The target, a thioesterase family protein from an unclassified Streptomyces, has this sequence: MTRLPLFHSTVRPEWIDYNGHMSEAFYVLVFGHATDALMIEAGLDSGYRESTGCSLYTVESHIRFLQDVPDAAHLTIRTRVLGAAARKARFVHEMYVVSEPESEPTPDAAPVATTELLTVHVNQQAGRAAEFPATVRHRFTELTEPAPDWAGRSIADVP

The starting design is an 86-residue minibinder: GEITHEYVPLPAKKGETRRSVPIPEPNLGLTEEEVLAIADELLRLQREGEPDVEELSEEELEARYREIEERGEAIIRRHYREKAER

Co-folded model of the target and the binder:
């Protein structure tokens, strides 16, 4: 089973709200960057969009905000592919505060936030869902991991 | 806390990355089939906006984006409202 590389980010002062913690909008931003990194790893990069006219479109996300995040915190995001079907794929991200930049969370660490994403492969010109090419579908299969206990939906379980 | 977002796709000029706008909703969730049906409707909205985008100035494009976002949000809100009424 192949795992995705971790995504790393450091909280900037501009992300801090009036209460001294990272505002919810920037949790969404960081998760969005982690999703971009996932897409690149799966071969769904700018070259793919240019040559095929297709892209991956997030249609829904569900975010849990579990702990406040202070200024200058170092963040590490673990991404898991939960599964893929002909035209859709489901991912999760877990956000961790870590003591050193670009380090891994400890085995006992709890995430400060999680998100679960439903995505659809889209032909942009047609404006509708399109099947993944076999190469992308195979890559998602290589990346697929068991769902964490907190994940609410599984693509493999939906008829 | 928890927040669910549904996403409204925006049309893009050739060579530009497509953006989408997260629309927050209460935690009264839709089924996956309902979410995908909304997505189909939103993709049609985006497609309707694309034929002219190459000809639009930056100001006109931003106005088009606001219009699509507003209509997209209305579509999403209608589906959530209808589910809550069932």
């Amino acid at each position: 089973m192949t795992r995705l590389p971790l995504f790393h980010s450091t909280v900037r002062p501009e992300w801090i709200d009036y209460n001294g913690h990272m505002s919810e909008a920037f949790y969404v931003l960081v998760f969005g960057h982690a999703t971009d990194a996932l897409m690149i790893e799966a071969g769904l990069d700018s070259g793919y969009r240019e040559s095929t006219g297709c892209s991956l479109y997030t249609v829904e996300s569900h975010i849990r905000f579990l702990q406040d995040v202070p200024d200058a915190a170092h963040l590490t995001i673990r991404t898991r592919v939960l599964g893929a079907a002909a035209r859709k794929a489901r991912f999760v991200h877990e956000m961790y505060v870590v003591s050193e930049p670009e380090s891994e969370p400890t085995p006992d660490a709890a995430p400060v936030a999680t998100t679960e994403l439903l995505t659809v492969h889209v032909n942009q010109q047609a404006g509708r869902a399109a099947e993944f090419p076999a190469t992308v579908r195979h890559r998602f299969t290589e990346l697929t991991e068991p769902a964490p206990d907190w994940a609410g939906r599984s693509i493999a379980d939906v008829p | 806390g928890e927040i669910t977002h549904e996403y409204v796709p925006l049309p893009a000029k050739k060579g530009e990355t497509r953006r989408s706008v997260p629309i927050p909703e209460p935690n009264l969730g839709l089924t996956e089939e309902e979410v995908l049906a909304i997505a189909d409707e939103l993709l049609r909205l985006q497609r309707e906006g694309e034929p002219d985008v190459e000809e639009l100035s930056e100001e006109e494009l931003e106005a088009r984006y606001r219009e699509i976002e507003e209509r997209g949000e209305a579509i999403i809100r209608r589906h959530y409202r209808e589910k809550a009424e069932r």

The site centres on a target strand running from Tyr57 to Phe65. The binder's first strand pairs with it through backbone hydrogen bonds, while its first helix lies across the target's Val59, Leu118 and Val122 and reaches the basic residues Lys88, Arg90 and Arg128. All structures and binding effects here are computed, not measured, and may be mistaken.

The first variant puts lysine in place of Leu43 and arginine in place of Glu50 in the binder's helix. It ranks far worse than the start, and no reliable bound structure emerges. Leu43 rests against the target's Tyr57, Val122 and Arg128, whereas Glu50 only grazes its Gln124. Lysine probably suits that partly nonpolar, already positive patch poorly, though either mutation could be responsible.

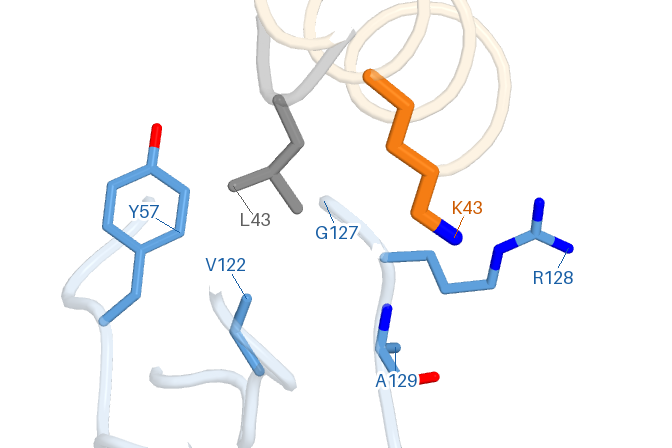
Lysine at binder position 43 (orange) and the old leucine (gray), overlaid on the earlier pose, with the target's Tyr57, Val122 and Arg128 (blue). Throughout, dashed lines are the polar contacts of just the one model drawn; the description keeps to bonds found in a majority of the models.

With lysine in place of both Glu32 and Glu50, the binder is predicted to bind far more weakly. Glu32, near the start of the helix, forms salt bridges with the target's Lys88 and Arg90 and packs against its Leu118. Reversing that charge would turn attraction into repulsion, a plausible reason why the variant has no dependable pose.

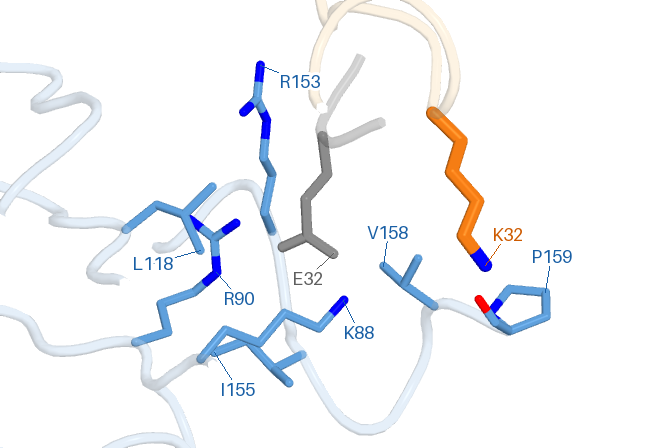
Lysine in place of Glu32, overlaid on the earlier pose, with the target's Lys88, Arg90 and Leu118.

Arginine in place of Glu32, together with glutamate in place of Leu42, ranks far worse and leaves the binding mode unresolved. Arginine cannot take over the salt bridges to the target's Lys88 and Arg90. Leu42 only brushes the target's Tyr57, but a charge there might also disturb the binder's own helix packing.

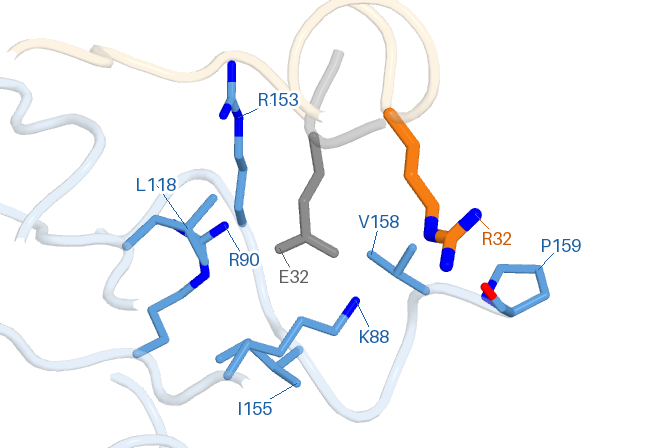
Arginine in place of Glu32, superposed on the earlier pose, near the target's Lys88, Arg90 and Arg153.

In the binder's strand, methionine in place of Glu2 and alanine in place of Pro9 are predicted to diminish binding sharply. No trustworthy complex is found. Glu2 hydrogen-bonds to the target's His62 and lies against its Arg64, and Pro9 packs on its Tyr57. Methionine lacks the polar tip and alanine lacks the ring, so both ends of the strand may lose their hold.

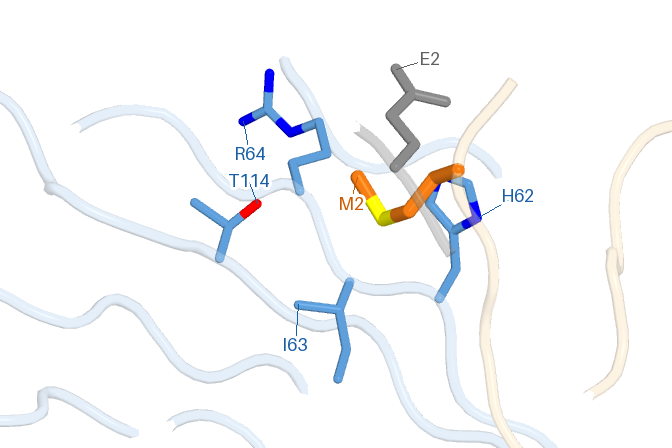
Methionine in place of Glu2, set on the earlier pose, beside the target's His62 and Arg64.

The next variant carries tyrosine in place of Glu2 and serine in place of Asn27, a loop residue. It ranks far below the start, with its position on the target uncertain. Asn27 has just a glancing contact with the target's His62, the hydrogen-bond partner of Glu2. Tyrosine can form hydrogen bonds, but a bulky, neutral ring may be a poor substitute for a carboxylate beside the target's Arg64.

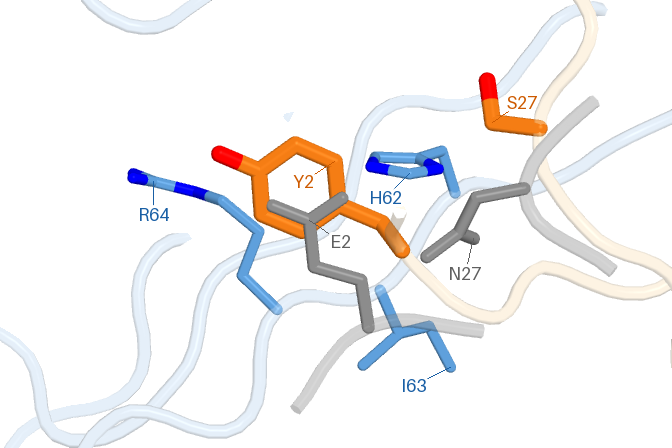
Tyrosine in place of Glu2 and serine in place of Asn27, on the earlier pose, with the target's His62 and Arg64.

Methionine in place of Ile3 and glutamate in place of Pro9 bring a steep fall in predicted binding and no credible pose. The binder's Ile3 pairs its backbone with the target's Ile63 and packs on Phe65. Methionine is also nonpolar, but lacks the branching that favors a strand, while glutamate puts a charge where proline meets the target's Tyr57. Either could loosen the pairing.

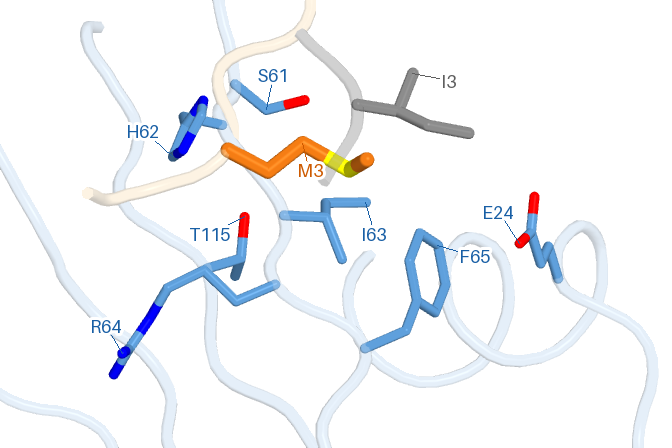
Methionine in place of Ile3, overlaid on the earlier pose, with the target's Ile63 and Phe65.

A binder with valine in place of Ile3 and isoleucine in place of Glu50 ranks far worse and cannot be placed reliably. Valine keeps the branching but is a carbon smaller, which may weaken packing on the target's Phe65. Glu50 has almost no contact to lose, yet it has now been replaced in several poor variants, so an indirect role is possible.

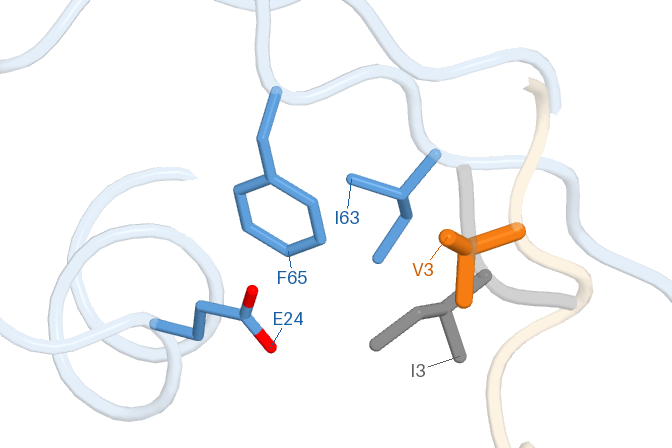
Valine in place of Ile3, with the target's Glu24, Ile63 and Phe65.

Phenylalanine in place of Leu30, combined with glutamate in place of Leu42, is predicted to diminish binding greatly. The bound arrangement becomes uncertain. Leu30, in the binder's loop before the helix, reaches the target's Arg153 through a backbone hydrogen bond that phenylalanine could also make, and Leu42 scarcely meets the target. The contacts do not explain this result.

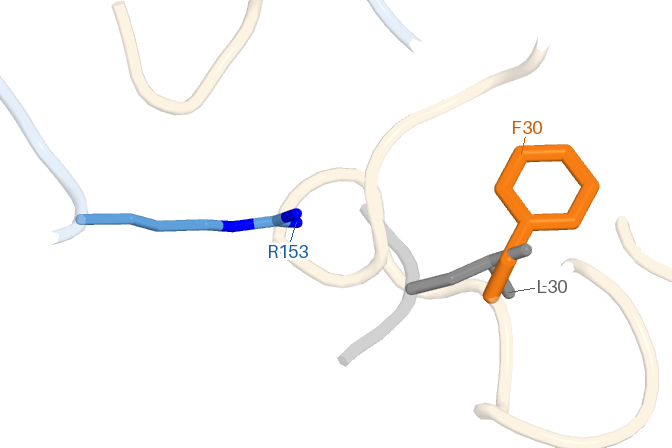
Phenylalanine in place of Leu30, set on the earlier pose, near the target's Arg153.

With tyrosine in place of Arg18 and glutamine in place of Arg47, the design ranks far worse and has no well-defined pose. The binder's Arg18 lies in a loop against the target's Gln124. Its Arg47 hydrogen-bonds to the backbone of the target's Ala126 and packs on Ala126 and Gly127. Arginine's long reach may matter at this edge of the site, though the two positions cannot be judged separately.

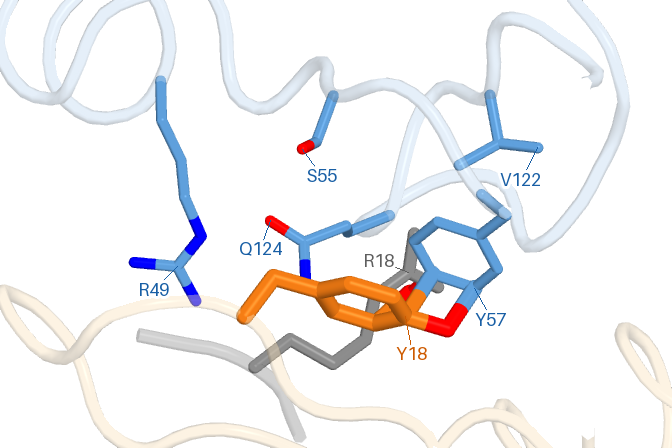
Tyrosine in place of Arg18, with the target's Arg49, Tyr57 and Gln124.

Threonine in place of Leu30 and methionine in place of Glu32 lower predicted binding greatly, leaving no convincing complex. Methionine might still pack on the target's Leu118, but it cannot form salt bridges with Lys88 and Arg90. Simply removing the binder's negative charge may therefore be costly, although the loop mutation could contribute.

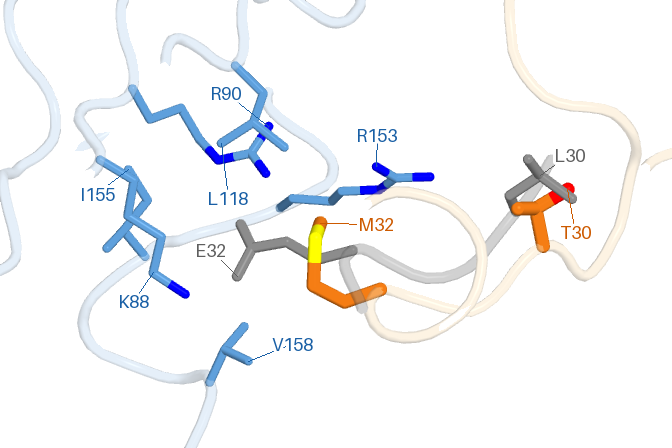
Threonine in place of Leu30 and methionine in place of Glu32, on the earlier pose, with the target's Lys88, Arg90, Leu118 and Arg153.

Another variant has asparagine in place of Gly29 and aspartate in place of Glu32. It ranks better than the start. Aspartate no longer packs on the target's Lys88, but keeps the salt bridges to Lys88 and Arg90, adds one to Arg153, and still meets Leu118. The binder's Asn29 lightly touches Arg153, where glycine had no lasting contact. A shorter acid seems to suit this basic cluster, though the gain belongs to the pair. Both mutations are carried forward in the best design so far.

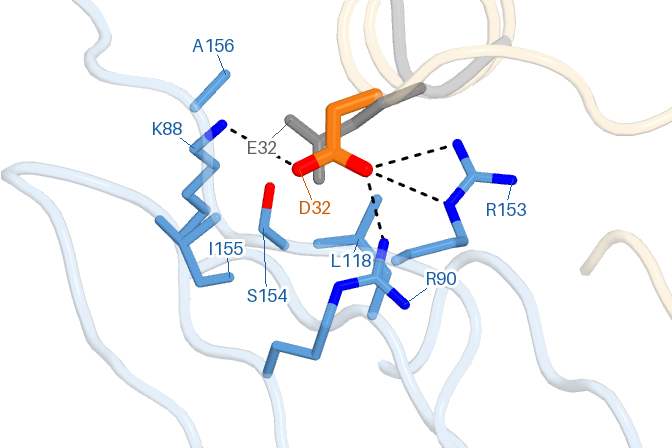
Aspartate in place of Glu32, among the target's Lys88, Arg90, Leu118 and Arg153.

On this new background, valine in place of Leu36 and methionine in place of Ala39 leave the ranking essentially unchanged. In the binder's helix, Leu36 skims the target's Lys88, Val120 and Val158, while valine skims only Val120. Methionine packs on the target's Val59 as alanine does, without finding new partners. These nonpolar exchanges appear tolerated together, but neither is kept.

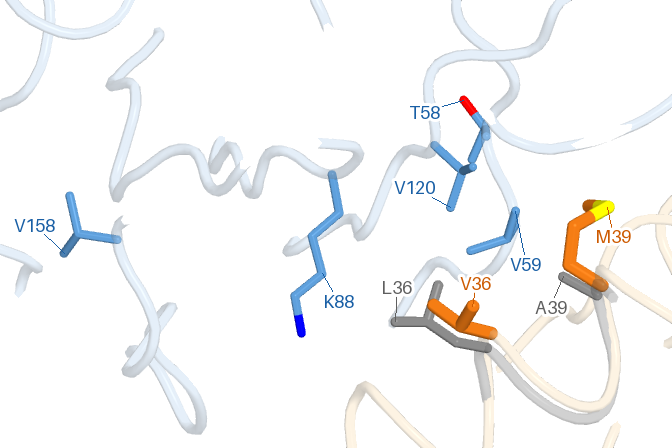
Valine in place of Leu36 and methionine in place of Ala39, with the target's Val59, Lys88 and Val120.

Isoleucine in place of Glu2, with tyrosine in place of Arg47, ranks far worse than the best design so far and yields no dependable structure. In that design, Glu2 lies against the target's Arg64, and Arg47 hydrogen-bonds to the backbone of its Gly127. Both mutations trade a flexible, charged side chain for a neutral one, plausibly weakening opposite ends of the interface.

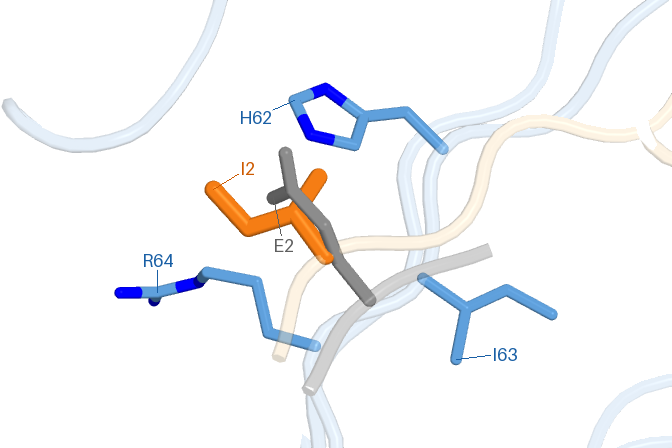
Isoleucine in place of Glu2, beside the target's His62, Ile63 and Arg64.

In the binder's loops, alanine in place of Leu10 and methionine in place of Leu30 are predicted to diminish binding severely, and the pose is unresolved. Leu10 makes only fleeting contact with the target's Tyr57, and Leu30 bonds to its Arg153 through the backbone. These contacts offer no clear explanation, but the leucines may help hold the binder in shape.

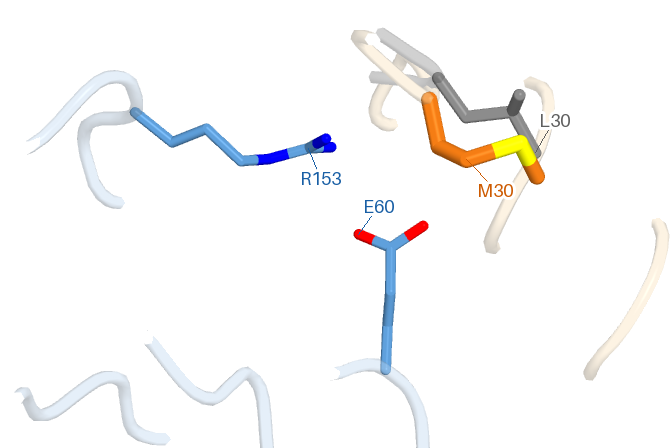
Methionine in place of Leu30, superposed on the earlier pose, with the target's Glu60 and Arg153.

A variant with isoleucine in place of Gly1 and lysine in place of Tyr7 ranks far worse, with no reliable placement. The binder's Gly1 pairs its backbone with the target's Phe65. Its Tyr7 lies along the target's strand from Thr58 to Ser61 and hydrogen-bonds to Ser61 and the Val59 backbone. Lysine could keep the backbone bond but hardly the ring's broad packing, though added bulk at position 1 may also hurt.

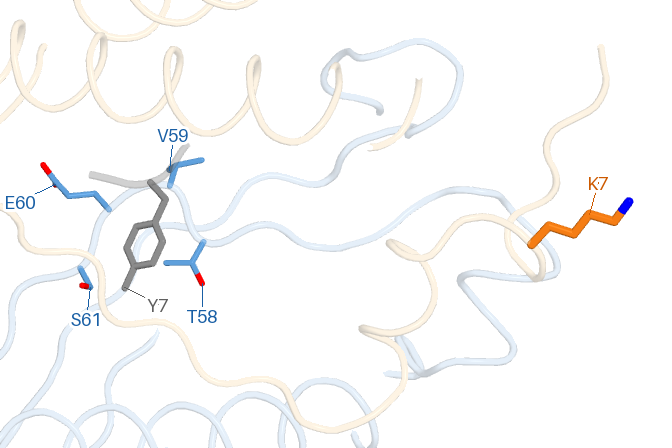
Lysine in place of Tyr7, overlaid on the earlier pose, along the target's Thr58, Val59, Glu60 and Ser61.

Predicted binding drops steeply with isoleucine in place of Thr17 and glutamate in place of Leu36, and no credible complex remains. The binder's Thr17, in a loop, just grazes the target's Arg49, and Leu36 is also only lightly engaged. Since valine appears tolerated at position 36, the trouble may be a charge beside the target's nonpolar Val120 and Val158, but the contacts cannot settle this.

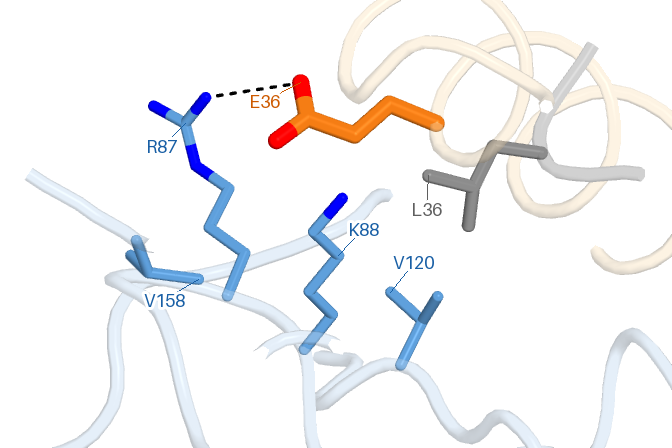
Glutamate in place of Leu36, near the target's Lys88, Val120 and Val158.

Leucine in place of His5 and tyrosine in place of Glu6, both in the binder's strand, are predicted to boost binding over the best design so far. Leucine keeps histidine's backbone pairing with the target's Ser61 and adds packing on Val28 and Ile63. Glu6 sits close to the like charge of the target's Glu60, whereas tyrosine hydrogen-bonds to that residue and still packs on it. Next door, the binder's Tyr7 regains a backbone bond to the target's Tyr57 and stops packing on Val59. Added nonpolar contact and relieved repulsion could each help, and both mutations are carried forward.

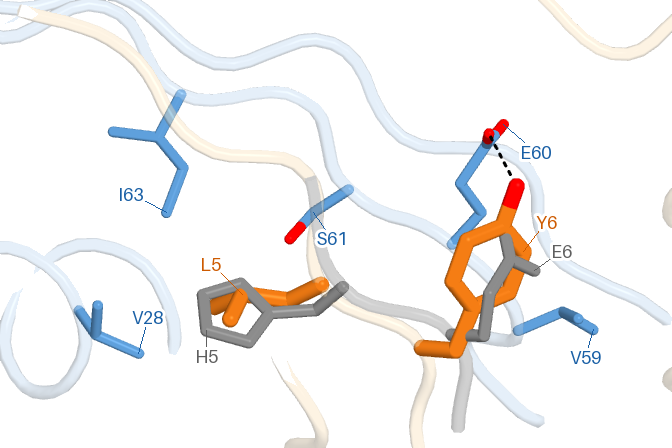
Leucine in place of His5 and tyrosine in place of Glu6, with the target's Val28, Glu60, Ser61 and Ile63.

Serine in place of Glu2 and alanine in place of Leu42 rank far worse than this updated design. Serine still meets the target's Arg64 but loses the hydrogen bond and packing with His62, and alanine gives up the faint contact with its Tyr57. Elsewhere, the binder's Arg18 stops packing on the target's Gln124. Its Ile3 and Leu43 gain contact with the target's Ile63 and Gly127, respectively, apparently without compensating. The result fits a preference for glutamate at position 2, although that position is never changed alone.

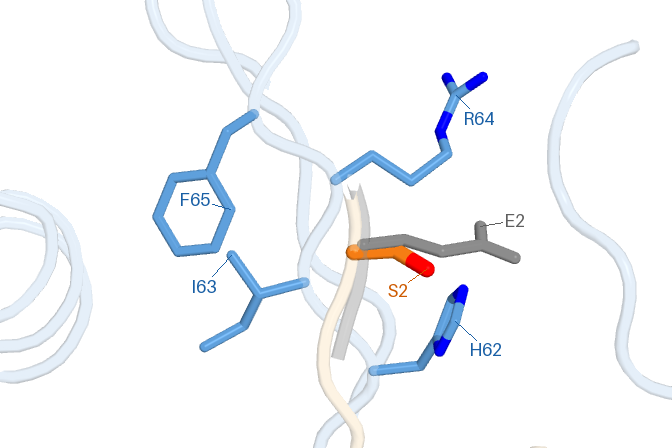
Serine in place of Glu2, beside the target's His62 and Arg64.

The best design overall carries Leu5, Tyr6, Asn29 and Asp32. It ranks far better than the start, and its interface is predicted with confidence. Its sequence is: GEITLYYVPLPAKKGETRRSVPIPEPNLNLTDEEVLAIADELLRLQREGEPDVEELSEEELEARYREIEERGEAIIRRHYREKAER

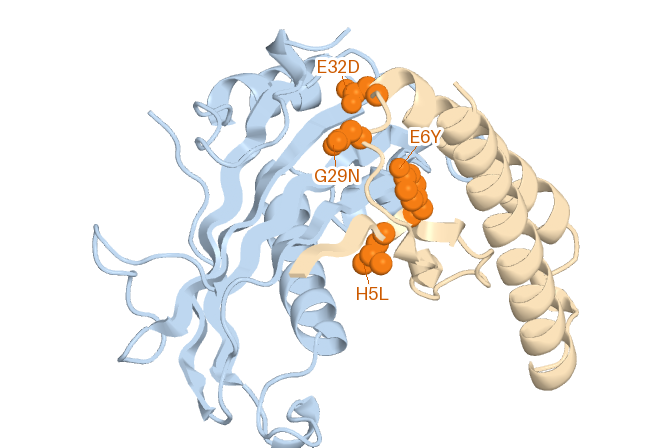
The whole final complex, with the target in pale blue, the binder in pale orange and the side chains that differ from the start as orange spheres.

The predictions favor a binder strand paired with the target's Val59 to Phe65, with side chains matched to their neighbors. Glu2 supplies an acid beside the target's His62 and Arg64, while Ile3 and Leu5 offer nonpolar surfaces to its Phe65, Val28 and Ile63. Tyr6 gives the target's Glu60 a neutral hydrogen-bond partner, Tyr7 spreads a ring along the target's strand, and Pro9 meets its Tyr57.

In the binder's helix, the predictions favor an acid at position 32, with aspartate in the best design forming salt bridges to the target's Lys88 and Arg90. Its link to Arg153 does not persist in the final model. Nonpolar residues at binder positions 35, 39 and 43 cover the target's Val59, Leu118, Tyr57 and Val122, while arginines at 18 and 47 reach the target's loop from Gln124 to the backbone of Gly127.

The computed results argue against losing the acids at binder positions 2 and 32, placing an acid beside the target's Glu60, or introducing charges at binder positions 7, 9, 36, 42 and 43. They also suggest caution with the binder's Leu30, Leu42 and Glu50, whose side chains contribute little direct contact but whose replacement always accompanies a large predicted loss. Because every variant changes two residues, each of these preferences remains an inference.